# Nanobody swaps against a UbiC transcription regulator-associated domain

Target sequence: MVFIERLRYLGDLPLSLDLTYLVPDIGTEVLGHALESEDVFPLIEQVSGQPLGSASLALEAIPADPHTAATLQLPDGAALLMLERLTSLDDGRPVDLEYIRMRGDRITMRGSLTRSST

Starting nanobody (VHH): QVQLVESGGGVVQTGDSLMLSCTVSGHIFSRSSVGWFRQTPRKQREFVAAISAAGRIAIYGNSVKGRFTVSRDNAKNMVYLRMNSLKPEDTAVYFCAVREGGLLRPLIGDKADYWGQGTQVTVSS

Predicted structure:
């Protein structure tokens, strides 16, 4: 079990504090890379030798705990948009569980829905 | 010359919080990852936490995940370990350690270049 906390920026603005949990075989190899400058998804594909498949998502509004607030330069209890994401390889193996805690004052998530025909 | 000095250890009660500091002298600090380890008399040295050179990536040992956080202030050449919800099992000598190159994997493998002298943390039940 490899547990990684990542502070992500937009320019100089701290944007999100991401908690990433990787299966041990992939996580150990990912830590051999310069994680401050490289995205995790391409690294997972590189070290596993397999493309990513699907991800499941859950989205919550939560108050910032003191560590997250301090790290993102927000007041204690500030609103966060928290995305839980479980990502699998293309063979269906779950390999990456993430809790992405985004500052709520700077993030908009958008989607489109289409009514299905029966 | 690179010196690492830990501070902030002491005797606390179960459930208390404590913050350790590590001051790193020398020019290598801003390019180095920093790790925290702990040692009891009966066990091998255990990895606790590590933080990347710019402070944007932190990793944690399983026994402390969710209770401890690591941070750094590169302007002050300091690394911090905030320990919350302390348990008697957290009683140990805590060491900071530095690895040049900014990568985190060598610290998990106990392959730091420089080590501090350690600070004692004792958690009473």
């Amino acid at each position: 079990m490899v547990f990684i906390e990542r502070l992500r920026y937009l320019g100089d603005l701290p944007l999100s504090l991401d908690l990433t949990y990787l299966v041990p075989d992939i996580g150990t190899e990912v830590l051999g890379h310069a994680l401050e400058s490289e995205d995790v998804f391409p690294l997972i594909e590189q070290v596993s030798g397999q493309p990513l498949g699907s991800a499941s998502l859950a989205l919550e509004a939560i108050p910032a705990d003191p560590h997250t607030a301090a790290t993102l330069q927000l007041p204690d209890g500030a609103a966060l948009l928290m995305l839980e994401r479980l990502t699998s390889l293309d063979d269906g193996r779950p390999v990456d569980l993430e809790y992405i805690r985004m500052r709520g004052d700077r993030i908009t998530m958008r989607g489109s829905l289409t009514r299905s025909s029966t | 010359q690179v010196q690492l000095v830990e501070s902030g250890g002491g005797v606390v009660q179960t459930g208390d919080s404590l913050m350790l500091s590590c001051t790193v002298s020398g020019h290598i600090f801003s390019r180095s990852s920093v790790g925290w380890f702990r040692q009891t008399p009966r066990k091998q040295r255990e990895f606790v936490a590590a933080i990347s050179a710019a402070g944007r990536i932190a990793i944690y040992g399983n026994s402390v995940k969710g209770r401890f956080t690591v941070s750094r202030d590169n302007a002050k050449n300091m690394v911090y370990l905030r320990m919350n919800s302390l348990k008697p099992e957290d009683t140990a000598v805590y060491f900071c350690a530095v690895r040049e190159g900014g990568l985190l994997r060598p610290l998990i493998g106990d392959k730091a270049d420089y080590w501090g002298q350690g600070t004692q943390v004792t958690v009473s039940s």

The target is a UbiC transcription regulator-associated domain-containing protein from Actinomycetes, possibly a single domain of it. The site includes strand residues F3 to L7 and Y9, helix residues T28, E29, L31 and G32, and loop residues L35 and E36.

At the start, the binder's CDR2 pairs with the strand through backbone hydrogen bonds and also reaches target E36, while CDR3 lies against the helix. Numbering is sequential along each chain, not an antibody scheme. All structures and outcomes here are computed predictions, not measurements.

## 1. R99K/P106G

The binding outlook for R99K/P106G is likely neutral. Neither CDR3 position holds a steady contact with the target, before or after. Lysine keeps the positive charge and glycine loosens the backbone, which the loop appears to tolerate. The starting design remains the current lead.

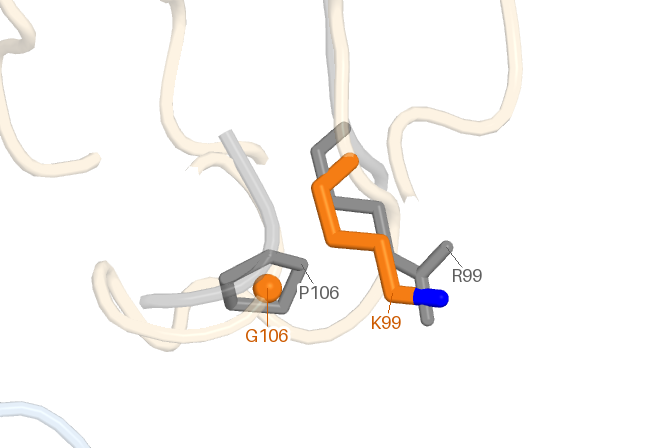
R99K/P106G, with old side chains gray and new ones orange; target residues, blue in close-ups, are too distant to appear here. Here and below, any dashes link polar atoms that lie close in one sampled model; the discussion ignores those that don't recur across predictions.

## 2. A58M/L103N

Carrying A58M/L103N, the binder is predicted to bind better than the current lead. In CDR2, M58 keeps the backbone hydrogen bond with target E5 and lays its longer side chain against that residue. In CDR3, L103 rested on target A34, whereas N103 sits against G32 and hydrogen-bonds to its backbone. Either the added packing or the new polar contact could explain the gain. Both swaps carry forward.

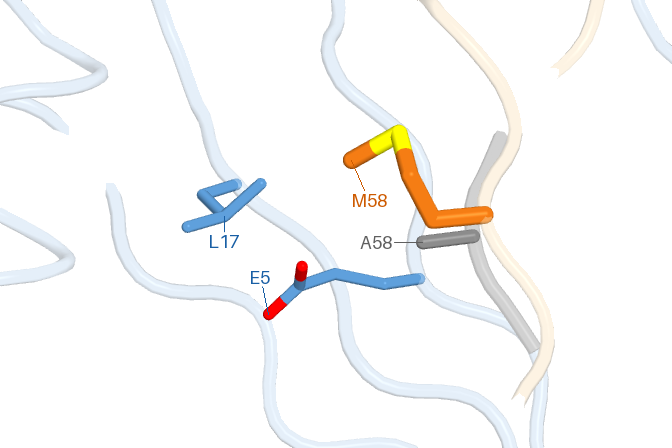
A58M with target E5 and L17.

## 3. R56G/N103F

R56G/N103F probably makes a far worse binder. In the current lead, R56 bonds through its backbone to target L7 and E36 and lies against Y9 and E36, while N103 bonds to target G32. The variant cannot be placed reliably, so its contacts are unknown. Glycine removes side-chain packing and phenylalanine lacks asparagine's hydrogen-bonding amide, so either may be responsible. Neither is kept.

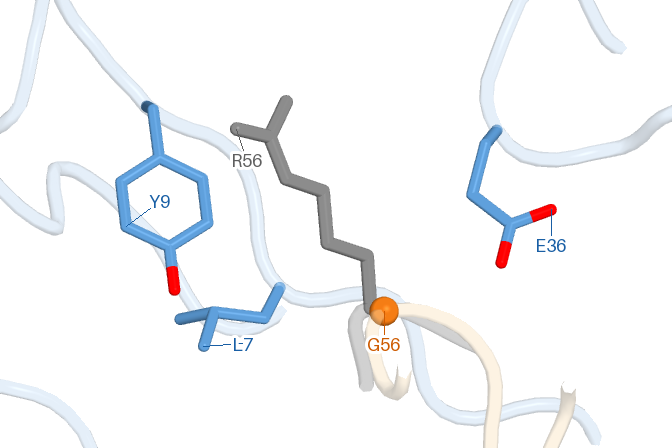
R56G with target L7, Y9 and E36.

## 4. L104F/R105K

Note on L104F/R105K: predicted affinity improves. Binder L104 only grazed target L31; F104 forms a backbone hydrogen bond with it and packs against L35. K105 preserves arginine's salt bridge to target E29, backbone bond to L31 and packing on the helix, but loses a hydrogen bond to T28.

Elsewhere, binder N103 gains contact with target H33, while G55 and R56 give up contacts with target E36. Better coverage of the leucine patch may outweigh these losses, though the swaps are not tested separately. Both join the current lead.

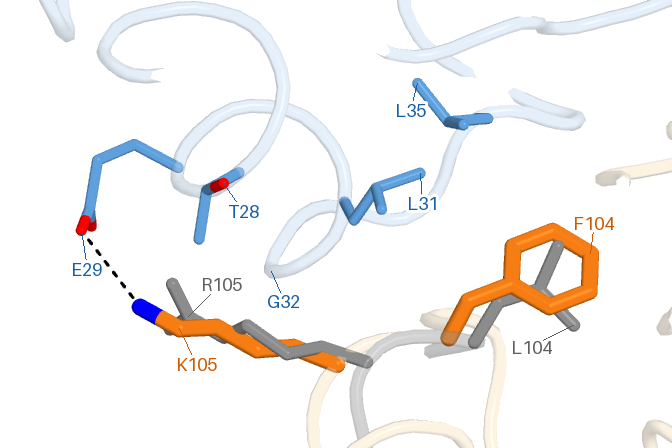
L104F/R105K with target T28, E29, L31, G32 and L35.

## 5. R56K/K105G

With R56K/K105G, predicted binding suffers heavily. No dependable complex emerges. Glycine at 105 cannot form the salt bridge to target E29, and lysine at 56 keeps the charge but lacks the flat guanidinium group that may suit target Y9. The current lead stands.

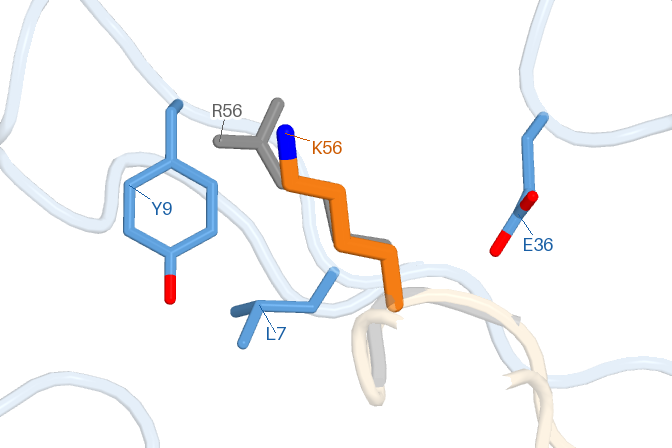
R56K with target L7, Y9 and E36.

## 6. S52R/I59F

The binding outlook for S52R/I59F is likely strongly negative. In CDR2, R52 replaces serine's hydrogen bond to target E36 with a salt bridge, touches L35 and bonds to the backbones of L31 and H33. F59 retains packing against target I4 and L31 and adds L35.

However, binder A54 loses its backbone bond to target E36, and N103 loses its packing against target G32 and H33. The bulkier side chains may win their contacts by displacing neighbours. Both are dropped.

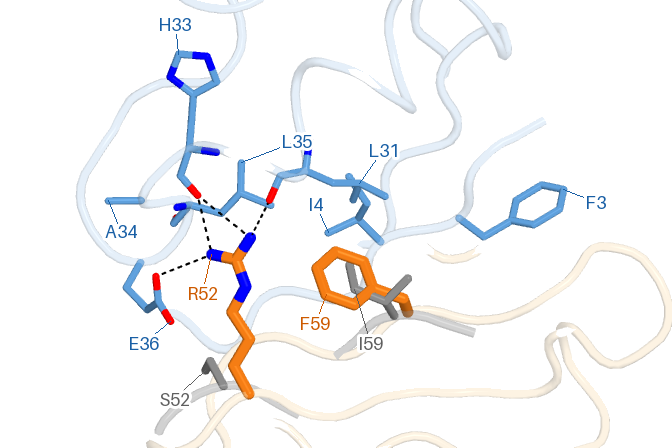
S52R/I59F with target residues including I4, L31, H33, L35 and E36.

## 7. G102R/I108G

Carrying G102R/I108G, the binder is expected to bind far worse than the current lead. In CDR3, G102 brushed target H33 to L35 and I108 brushed L31; neither replacement holds a steady contact. Binder I59 also loses target I4, and S52 and A54 lose contacts with target E36, although Y60 and P106 gain contacts. The CDR3 swaps may therefore disturb how CDR2 sits. They are not retained.

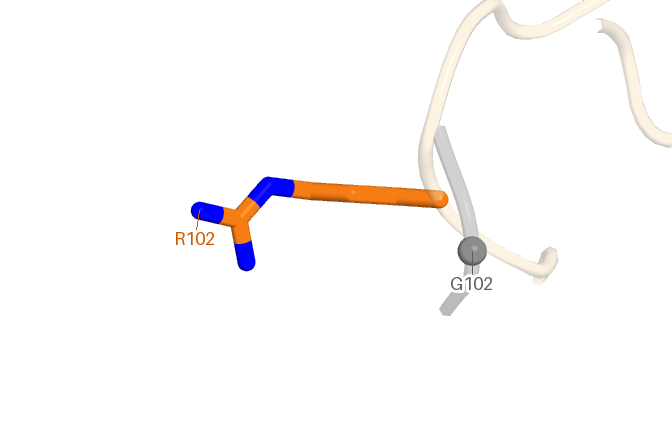
G102R, with the old binder laid onto the new pose and no target residue near enough to draw.

## 8. A53G/G55R

A53G/G55R probably gives a much poorer binder. Before and after, both CDR2 positions only skim target E36, and position 55 also skims L7. Binder Y60 gains a backbone bond with target F3, and N103 loses target H33. These small shifts do not explain so large a drop, though the turn may need glycine's backbone freedom at 55. The current lead is unchanged.

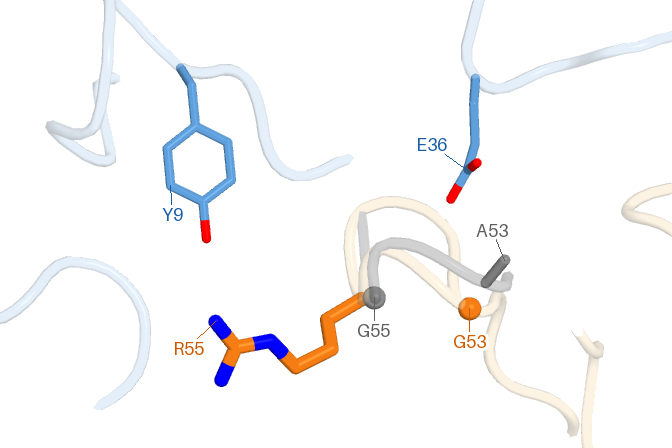
A53G/G55R with target Y9 and E36.

## 9. M58R/K105F

Note on M58R/K105F: modelled affinity weakens sharply. The binder finds no trustworthy placement. Phenylalanine cannot replace the charge pairing of K105 with target E29. Arginine at 58 might seem a match for target E5, where methionine packed, but it does not rescue this combination. Both swaps are discarded.

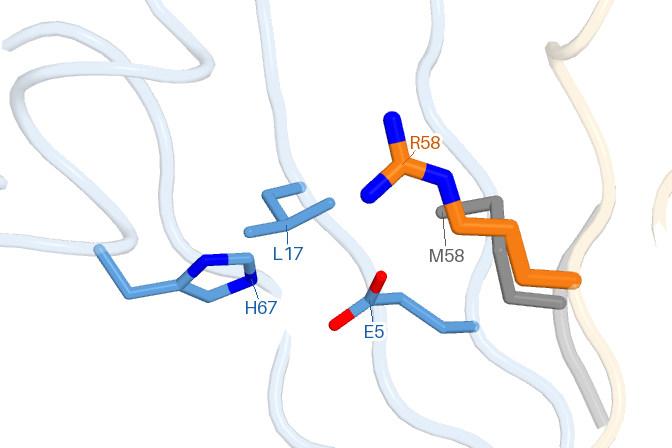
M58R with target E5, L17 and H67.

## 10. M58K/K105N

With M58K/K105N, computed binding suffers severely. Again the complex is too uncertain to read. Asparagine is polar but short and uncharged, so it cannot keep the salt bridge to target E29. This fits a need for positive charge at binder position 105, although replacing M58 against target E5 may also hurt. The current lead stays.

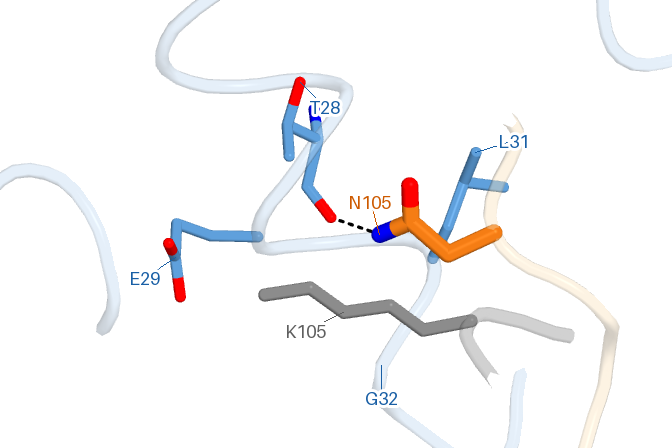
K105N with target T28, E29, L31 and G32.

## 11. S52A/G55S

The predicted outlook for S52A/G55S is strongly negative. A52 still touches target E36 but lacks the hydroxyl that bonded to it, and S55 loses glycine's faint contacts. Binder N103 and F104 also lose their packing against target H33 and L35, respectively. The missing hydrogen bond may matter, as may the loss of G55, shared with trial 8. Neither swap is kept.

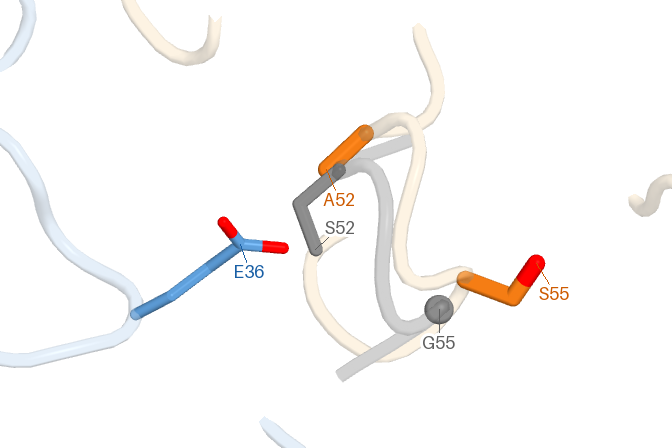
S52A/G55S with target E36.

## 12. G102D/I108V

Carrying G102D/I108V, the binder is predicted to bind better than the current lead. V108 settles against target L31, which isoleucine only grazed. D102 brings a negative charge near target E36, normally unfavorable.

Binder S52 and A54 lose their hydrogen bonds to E36, while R56 gains packing there and Y60 gains a backbone bond with target F3. That bond also appears in poorer variants, so improved packing is the more plausible explanation, though neither swap is isolated. Both carry forward.

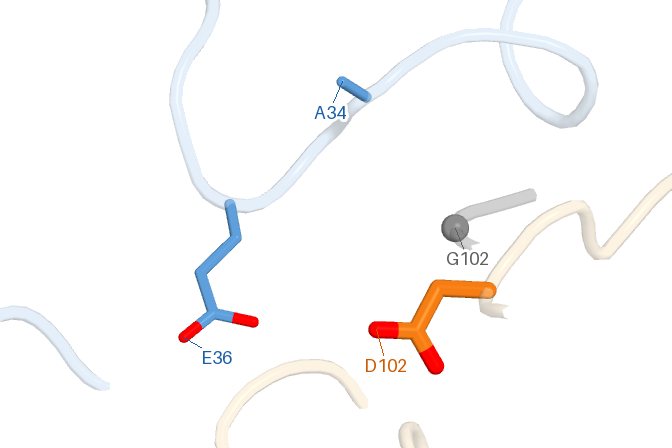
G102D with target A34 and E36.

## 13. R56N/I57L

R56N/I57L probably yields a far weaker binder. In the current lead, R56 lies against target Y9 and E36 and forms a salt bridge with the latter. N56 keeps only the backbone bond to target L7. L57 touches target R6, L35 and E36 just as isoleucine did, while binder F104 loses L35. The contacts suggest that losing arginine is the main cost, without clearing I57L. Both are dropped.

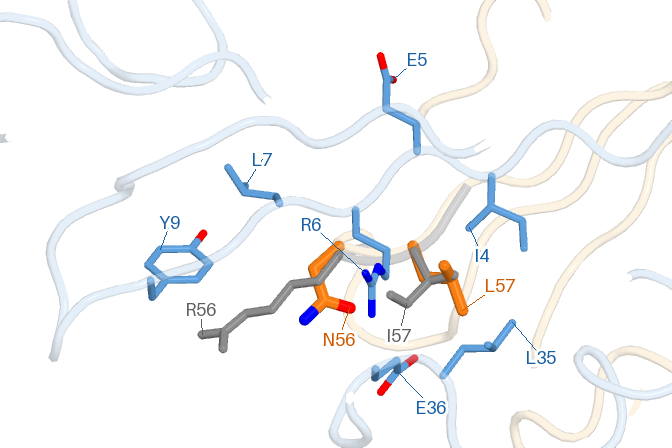
R56N/I57L with target residues including R6, L7, Y9, L35 and E36.

## 14. R56W/I59Y

Note on R56W/I59Y: predicted affinity falls steeply. There is no reliable bound arrangement to inspect. Tryptophan cannot supply the salt bridge to target E36, and tyrosine may be too bulky where I59 fits against target I4 and L31. The current lead holds.

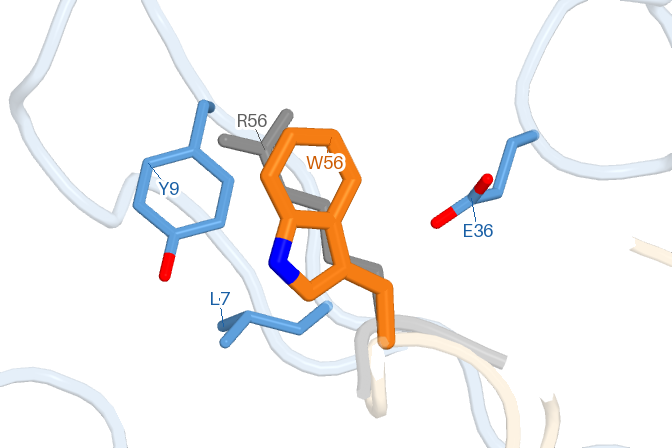
R56W with target L7, Y9 and E36.

## 15. A53S/D110G

With A53S/D110G, predicted binding improves. Neither position 53 in CDR2 nor 110 in CDR3 steadily touches the target, before or after, so contacts do not explain the gain. An effect on loop shape, or less negative charge near an acidic site, is possible. Both swaps are kept.

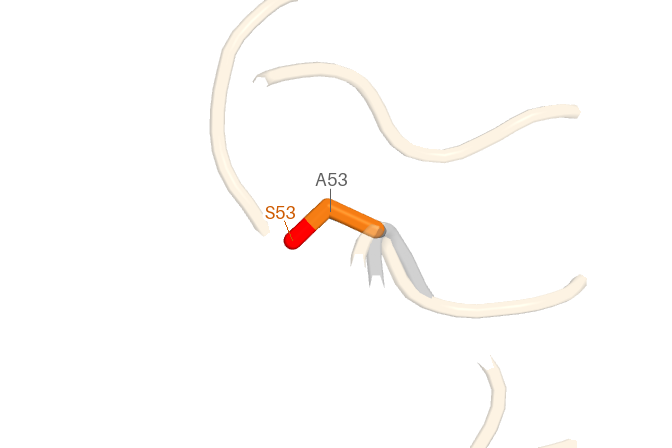
A53S, with no target residue near enough to draw.

## The final design and what the target favors

The best design comes from trial 15 and is predicted to bind far better than the start, with a confidently modelled interface. It carries A53S/A58M/G102D/L103N/L104F/R105K/I108V/D110G.

Final sequence: QVQLVESGGGVVQTGDSLMLSCTVSGHIFSRSSVGWFRQTPRKQREFVAAISSAGRIMIYGNSVKGRFTVSRDNAKNMVYLRMNSLKPEDTAVYFCAVREGDNFKPLVGGKADYWGQGTQVTVSS

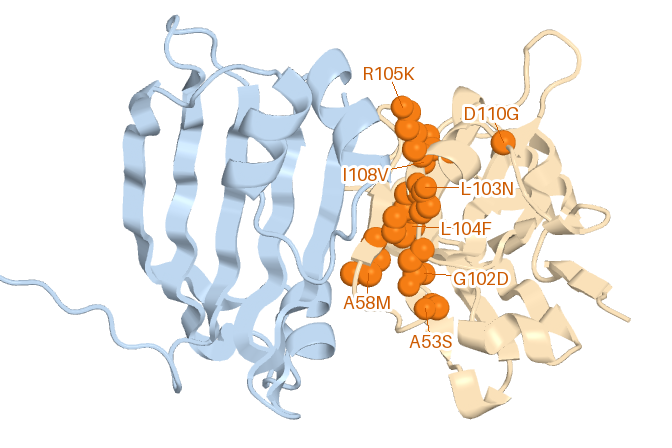
The whole final complex, with the target pale blue, the binder pale orange and side chains that differ from the start as orange spheres.

The predictions favor a binder that pairs its backbone at positions 56, 58 and 60 with target L7, E5 and F3. Along this stretch they favor arginine at 56 for target Y9 and E36, methionine at 58 against E5, and aliphatic side chains at 57 and 59. In CDR3, they favor a positive residue at 105 facing target E29, a small polar residue at 103 beside G32, and hydrophobic F104 and V108 over the patch formed by target L31 and L35.

They argue against replacing binder R56 or G55, removing the charge at 105, adding positive charge at 58, or crowding positions 52 and 59 with large side chains. Because every swap was tested with a partner, each single-position preference remains an inference.